User: The site on this DUF6894 domain-containing protein from Rhizobium sp. BK313 mixes hydrophobic side chains with acidic ones across helix, strand and loop. How can an antibody Fv cover the first kind without stranding the second away from water?

Target: MTKVFFTTTDKDGVIVGDTGYDYPDLIAAIAQAKATLAEMASDNIPLQAGDVLSVSIENVRRDTVATMRLVFQIEFPTSAV

Starting Fv: VH: QVQLQQSDAELVKPGASVKISCKASGYDIIASYMHWAKQKPEQGLEWIGYIFLLVDYIKYNEKFKGKATLTADKSSSTAYMQLNSLTSEDSAVYFCKRGIDDHWGQGTTLTVSS VL: DIQMTQSPASLSVSVGETVTITCRASENINGYLAWYQQKQGKSPQLLVYAASNLADGVPSRFSGSGSGTQYSLKINSLQSEDFGSYYCQHGYGGTRTFGGGTRLEIK

Predicted starting complex, target first:
């Protein structure tokens, strides 16, 4: 088991988690971060162009070991709308 | 399957506090926002706030700051809402709700009577 | 906070009729709007999310539309199970606000 901490970023800013959660490995923690990122996107839909949601995974020393980002972009073709 | 089971109806006196529970099953409660809402008879729904356990974050509707306190416990998979300094205006049905999807608790009726 | 004005407050209609319920936001909410149905004594259930997307299992007689500050829920060919209350809710920004609700009653 490895203990990790999470930090999220959304339209309300950066939120640093103080509670550690135990996972078998980093791959399992990434799976959690992906699931959470999907839920964050769902709760904030629709996003504005250029908006970024992120979930960062930190080790027990509070070093960031992975960051998942969801970047929303709108592209308008010149012939449409 | 996702299920949110709320605690039973409460009858309490003015000035007391109450703690309503919402037990989640079928998913990990740290992964999602847990929202709470209030509904009085013949009135609309009011959003109280949410708790996001992954990062220990709570957001309140300004109307409910000081009235409601949101907590949760991963080990029991349960979210809680405490309501303080109860008055008759707090008599309502209270719902917990997972994110934007269609997973609501069944509601907990709170009656505040003298 | 963003205010949501929902109309009408109530409707009395017959099975088979078509109804439209509207919500107006006090400022642009960019399609961050959901519609819920609530039966007497039950929790609300999601009908429409992101203004126009039907939730899973919702009949095609329901449709949502709108943009900016103006949004509508349309129910074609009303069925007996469609009677109840309807609420819109914005999800724009960090806050949430419900509309005042519409009670849909059988004539």
């Amino acid at each position: 088991m490895t203990k990790v901490f999470f930090t999220t970023t959304d339209k309300d800013g950066v939120i640093v988690g103080d509670t550690g959660y135990d996972y078998p490995d980093l791959i399992a923690a990434i799976a959690q971060a992906k699931a959470t990122l999907a839920e964050m996107a769902s709760d904030n839909i629709p996003l504005q162009a250029g908006d970024v949601l992120s979930v960062s995974i930190e080790n027990v020393r509070r070093d960031t070991v992975a960051t998942m980002r969801l970047v929303f972009q709108i592209e308008f073709p010149t012939s449409a709308v | 399957q996702v299920q949110l089971q709320q605690s039973d109806a409460e009858l309490v006196k003015p000035g007391a506090s109450v703690k309503i529970s919402c037990k989640a099953s079928g998913y990990d409660i740290i992964a999602s926002y847990m929202h709470w809402a209030k509904q009085k008879p013949e009135q609309g729904l009011e959003w109280i706030g949410y708790i996001f356990l992954l990062v220990d974050y709570i957001k309140y509707n300004e109307k409910f700051k000081g009235k409601a306190t949101l907590t949760a416990d991963k080990s029991s998979s349960t979210a809680y809402m405490q309501l303080n300094s109860l008055t008759s205006e707090d008599s309502a049905v209270y719902f917990c709700k997972r994110g934007i999807d269609d997973h609501w608790g069944q509601g907990t009726t709170l009656t505040v009577s003298s | 906070d963003i205010q949501m004005t929902q109309s009408p407050a109530s409707l009395s209609v017959s099975v088979g009729e078509t109804v439209t319920i509207t919500c107006r936001a006090s400022e642009n909410i960019n399609g961050y709007l959901a519609w819920y149905q609530q039966k007497q004594g039950k929790s609300p259930q999601l009908l429409v999310y992101a203004a126009s997307n039907l939730a899973d299992g919702v009949p095609s007689r329901f449709s949502g539309s709108g943009s900016g500050t103006q949004y509508s829920l349309k129910i074609n060919s009303l069925q007996s199970e469609d009677f109840g209350s309807y609420y819109c809710q914005h999800g724009y920004g960090g806050t949430r606000t419900f509309g005042g609700g519409t009670r849909l009653e059988i004539k």

Model: Mutations can probe that, each variant being compared with the reference, the best design so far. All structures and binding outcomes here are computed, not measured. Numbering runs sequentially along each chain; binder residues carry VH or VL, and unprefixed residues are the target's.

User: What about VH L54G/VL Y92R? VH L54 rests against F6 and T36; VL Y92 has no lasting contact.

Model: The pair is predicted to impair binding severely, and no reliable pose emerges. Glycine probably leaves a hydrophobic gap between strand and helix, though the arginine may contribute.

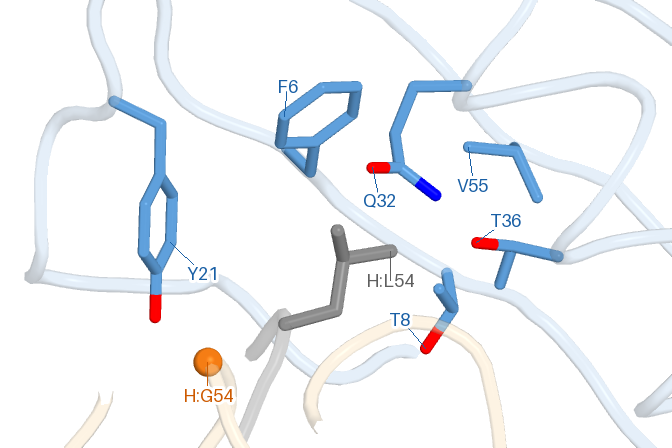
VH L54G overlaid on the reference pose near F6, Y21 and T36, with the old side chain gray, the new orange and target residues blue. Here and below, any dashes link polar atoms that lie close in one sampled model; a bond that most other predictions lack is treated as absent in the text.

User: And VL N30A? That CDR-L1 asparagine grazes P46 and Q48.

Model: It is predicted to be neutral, so the reference stands. Alanine still brushes Q48, suggesting the amide adds little.

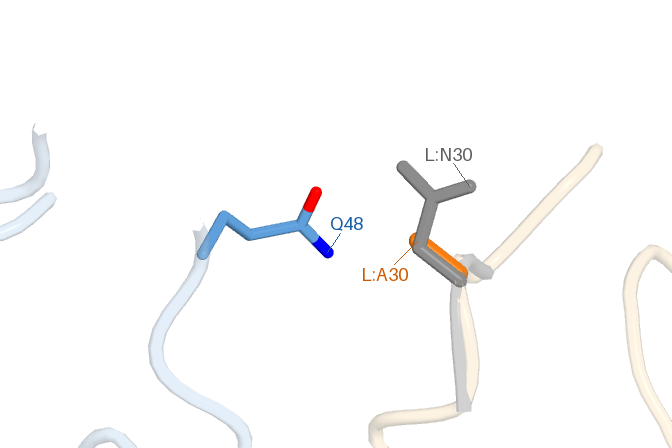
VL N30A beside Q48, with the old binder overlaid on the new pose.

User: VH D28 lightly touches Q32, as VL G91 does D43. What does VH D28T/VL G91R do?

Model: The calculation disfavors it, and its placement is uncertain. Arginine may be too bulky there, but the threonine's effect cannot be separated.

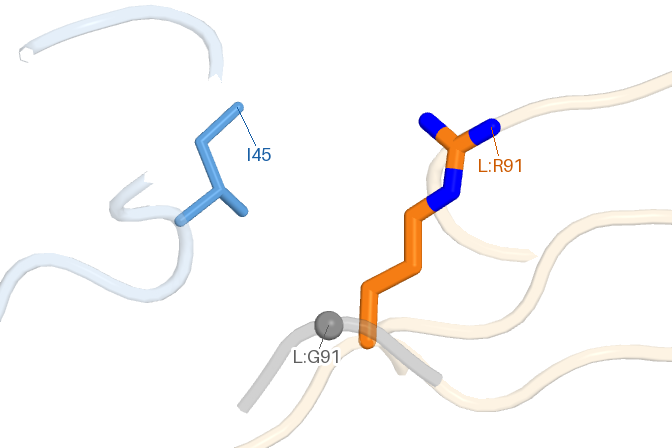
VL G91R with I45.

User: Suppose VH L54S/VL Y92F, changing the leucine against F6 and T36 and the uninvolved tyrosine?

Model: This is predicted to be strongly deleterious, with no dependable pose. Both variants that shrink VH L54 fare badly, hinting that its hydrophobic bulk matters, although both also alter VL Y92.

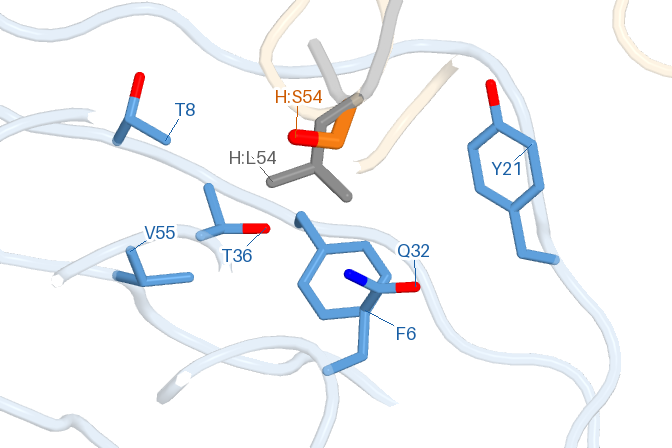
VH L54S overlaid on the reference pose near F6, Y21 and T36.

User: Next is VH V55A/VL G31K. The valine lies against F6, T7, T8, I15 and G17; the glycine skims P46.

Model: The calculation strongly disfavors it and settles on no trustworthy arrangement. Alanine may cover the strands too thinly, or lysine may crowd the loop.

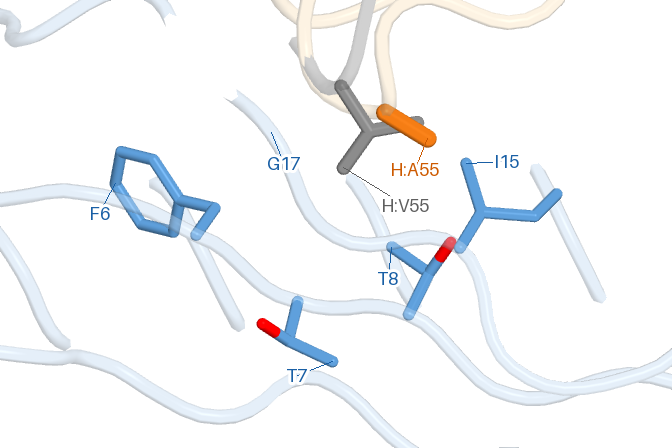
VH V55A overlaid on the reference pose near F6, T8 and I15.

User: How about VH F52T/VL Y32W? The phenylalanine contacts T8, T36 and M40. The tyrosine lies against I45 and P46, hydrogen-bonding to the proline's backbone.

Model: Together they are predicted to impair binding, leaving the pose unresolved. Threonine offers less nonpolar surface and tryptophan lacks the hydroxyl; either could matter.

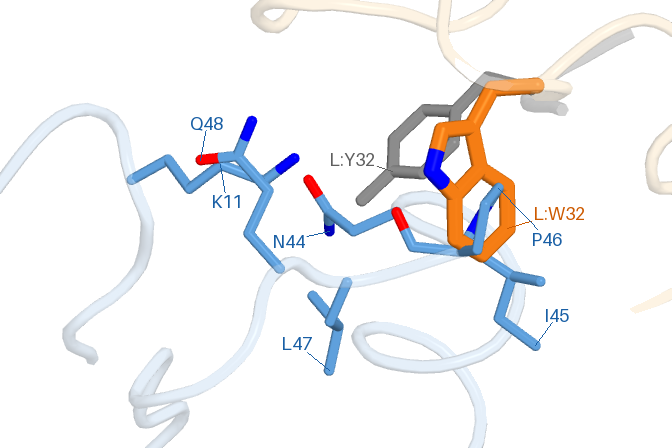
VL Y32W overlaid on the reference pose near I45 and P46.

User: VH A31, in CDR-H1, just reaches Q32, T36 and E39. What happens with VH A31S?

Model: It is predicted to improve binding greatly and becomes the reference. Serine hydrogen-bonds to Q32 and T36 and nestles against A35 and T36. Its hydroxyl seems to satisfy the helix's polar groups while adding little bulk. VH L54 and VH K74 also gain hydrogen bonds to Y21, while VH D56 loses its bonds to the target backbone.

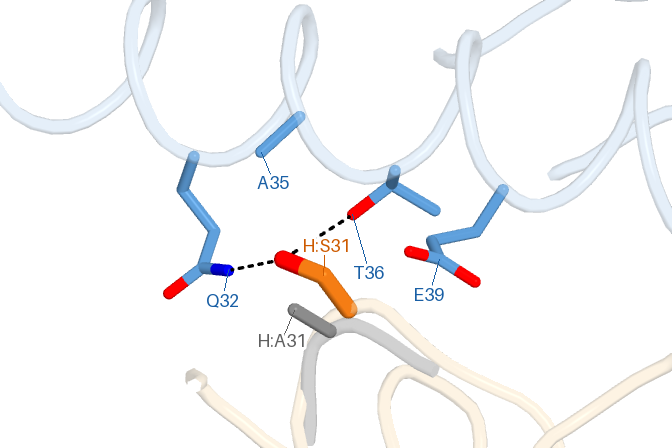
VH A31S with Q32, A35, T36 and E39.

User: And VH G99S/VL N30R? The glycine is marginally in contact with D43, the asparagine with P46 and Q48.

Model: This variant is disfavored by the calculation. VH S99 hydrogen-bonds to E39 and VL R30 only grazes Q48, while VH D28 and VH S31 lose hydrogen bonds to Q32. The new bond may come at the expense of CDR-H1's fit.

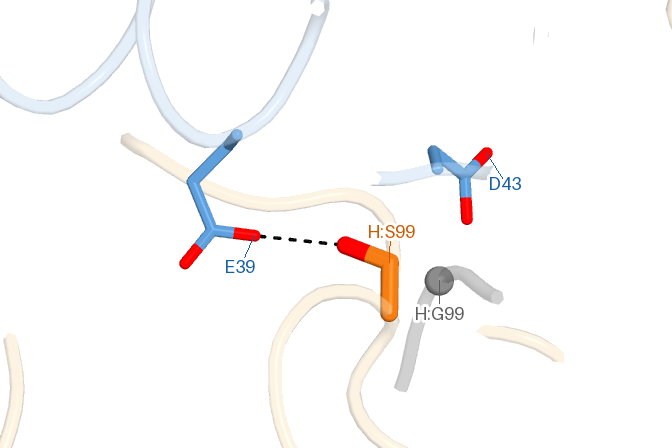
VH G99S with E39 and D43.

User: In CDR-L3, VL G91 now has no persistent contact and VL G94 brushes K11 and D12. What of VL G91S/G94R?

Model: The pair is predicted to be beneficial and is carried forward. VL R94 forms a salt bridge with D10, hydrogen-bonds to the D12 and G13 backbone, and lies against D12 and I15. VL S91 stays disengaged. A long cation plausibly suits this acidic loop, though neither mutation is isolated here.

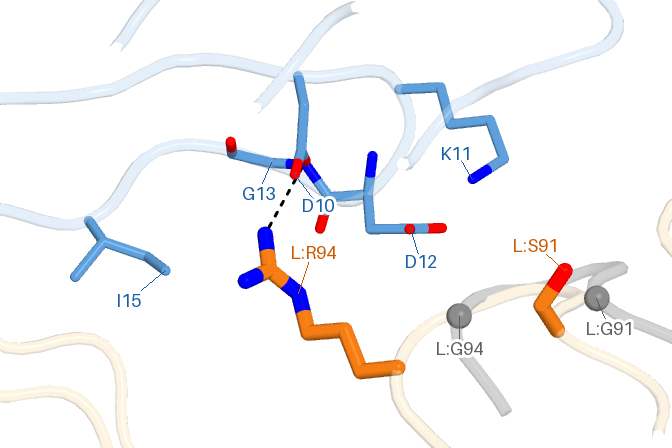
VL G94R and VL G91S with D10, D12, G13 and I15.

User: VH I100, in CDR-H3, now sits at the fringe of S42 and D43. Does VH I100L matter?

Model: Predicted binding is essentially unchanged, and isoleucine stays. Leucine makes the same faint contacts, so branching appears unimportant here.

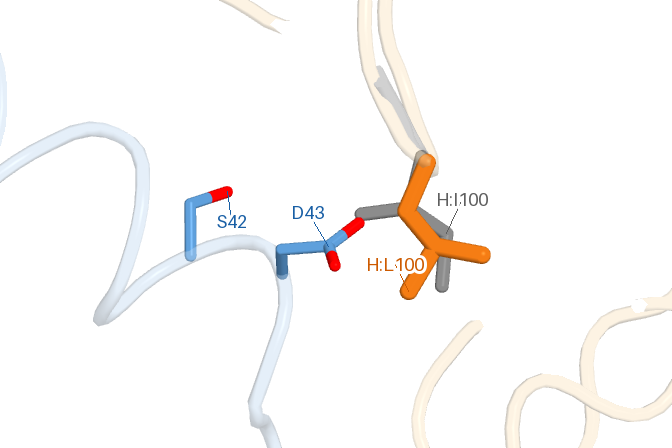
VH I100L with S42 and D43.

User: What about VH S31L/VL A50M? The serine bonds to Q32 and T36 and meets A35; the alanine contacts I45 and P46.

Model: It is predicted to impair binding sharply. Leucine keeps only the A35 contact, and methionine finds no stable partner. Losing the hydroxyl is a likely cause, consistent with the earlier gain from serine, but methionine may share responsibility.

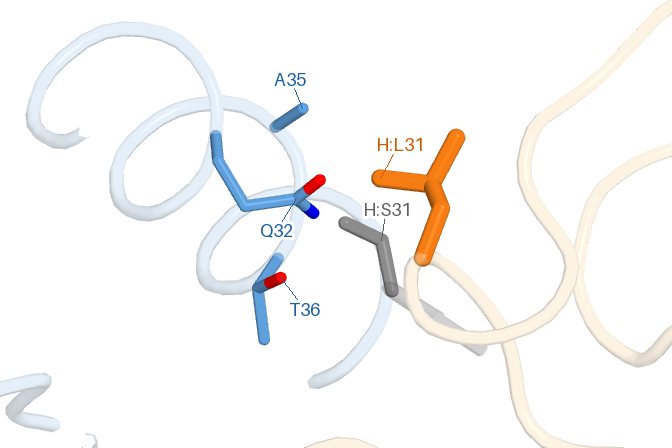
VH S31L with Q32, A35 and T36.

User: Then VH I58T/D101L? VH I58 has no regular contact, and VH D101 sits near E39.

Model: The calculation favors it, making it the reference. VH T58 remains uninvolved, VH L101 skims S42 and I45, and the VH I100 backbone gains a hydrogen bond to D43. Relief of repulsion between carboxylates is the likeliest explanation, although a threonine effect cannot be excluded.

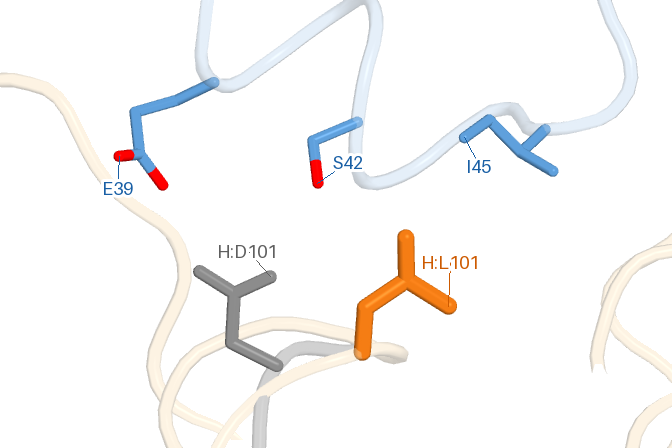
VH D101L with E39, S42 and I45.

User: Consider VH I100L/VL R94G. The isoleucine contacts D43, also bonding through its backbone; the arginine engages D10, D12, G13 and I15.

Model: This combination is predicted to be deleterious. Leucine preserves the D43 contacts, whereas glycine merely grazes D12, and CDR-H1's bonds to Q32 disappear. Since VH I100L alone was neutral earlier, the missing arginine probably explains the decline.

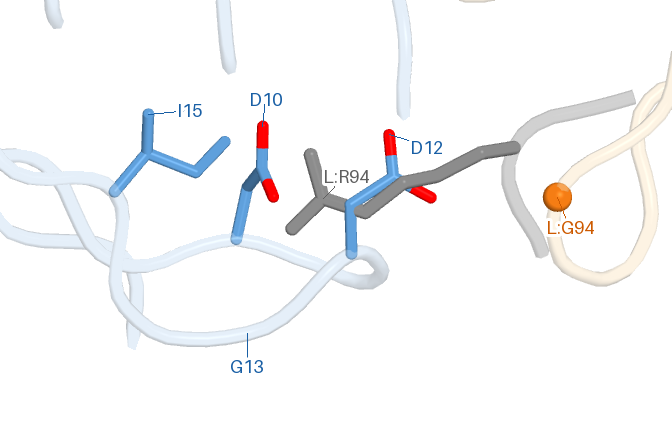
VL R94G with D10, D12, G13 and I15.

User: VH S32 rests on E39, and VL R96 salt-bridges D43 and bonds to its backbone. How does VH S32Y/VL R96Y fare?

Model: It is heavily disfavored by the calculation. VH Y32 contacts E39 and M40 and hydrogen-bonds to D43 and N44, but VL Y96 hardly reaches D43, and the Q32 bonds go. The added contacts apparently cannot offset the lost charge pairing, or the larger ring displaces CDR-H1.

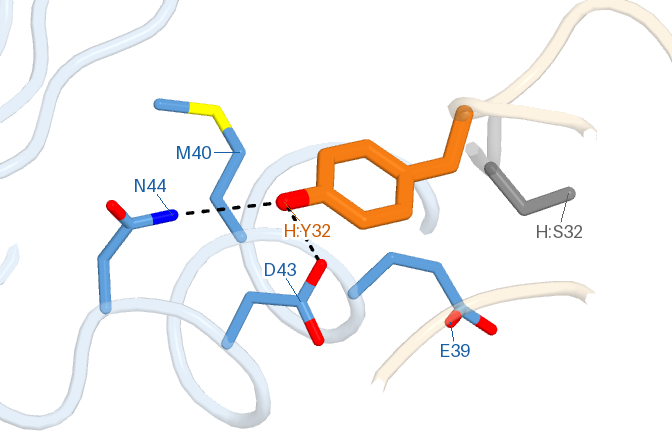
VH S32Y with E39, M40, D43 and N44.

User: And VH D28L/VL R96I? The aspartate hydrogen-bonds to Q32, and the arginine pairs with D43.

Model: It is predicted to impair binding greatly. Leucine only brushes Q32, isoleucine makes no sustained contact, and VH S31 loses its bonds to Q32 and T36. Both replacements of VL R96 accompany large losses, suggesting D43 needs a countercharge, though neither comes alone.

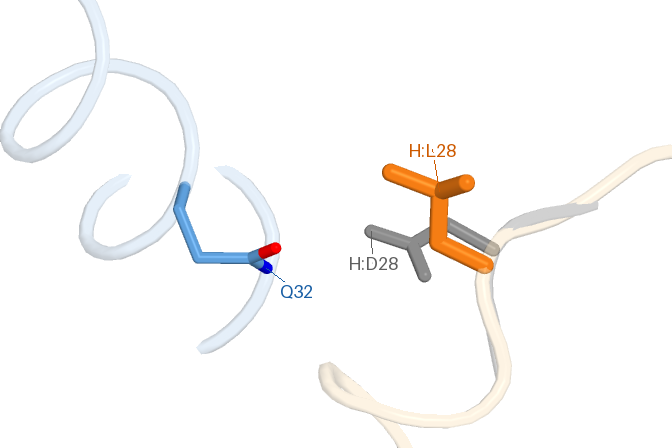
VH D28L with Q32.

User: Which design is best overall, and what does this target want?

Model: The best carries VH A31S/I58T/D101L and VL G91S/G94R. It has a confidently modelled interface and is predicted to bind far better than the start.

Final Fv: VH: QVQLQQSDAELVKPGASVKISCKASGYDIISSYMHWAKQKPEQGLEWIGYIFLLVDYTKYNEKFKGKATLTADKSSSTAYMQLNSLTSEDSAVYFCKRGILDHWGQGTTLTVSS VL: DIQMTQSPASLSVSVGETVTITCRASENINGYLAWYQQKQGKSPQLLVYAASNLADGVPSRFSGSGSGTQYSLKINSLQSEDFGSYYCQHSYGRTRTFGGGTRLEIK

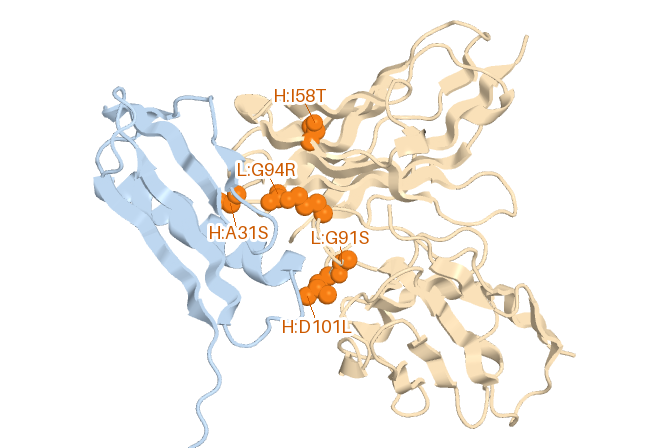
The final complex, target pale blue and binder pale orange, with side chains that differ from the start as orange spheres.

The predictions favor hydrophobic side chains at VH F52, VH L54 and VH V55 over F6, T8, I15, T36 and M40, with VL Y32 against I45 and P46. Along the helix they favor a small hydroxyl at VH S31 for Q32 and T36, supported by VH D28. The acids are met by arginines: VL R94 for D10, VL R96 for D43 and VH R98, never varied, for E39.

They argue against shrinking the CDR-H2 hydrophobes, adding bulk at VH S31 or VH S32, removing the CDR-L3 arginines, or placing an acid near E39. The serine's case is firmest, since most other evidence comes from paired mutations.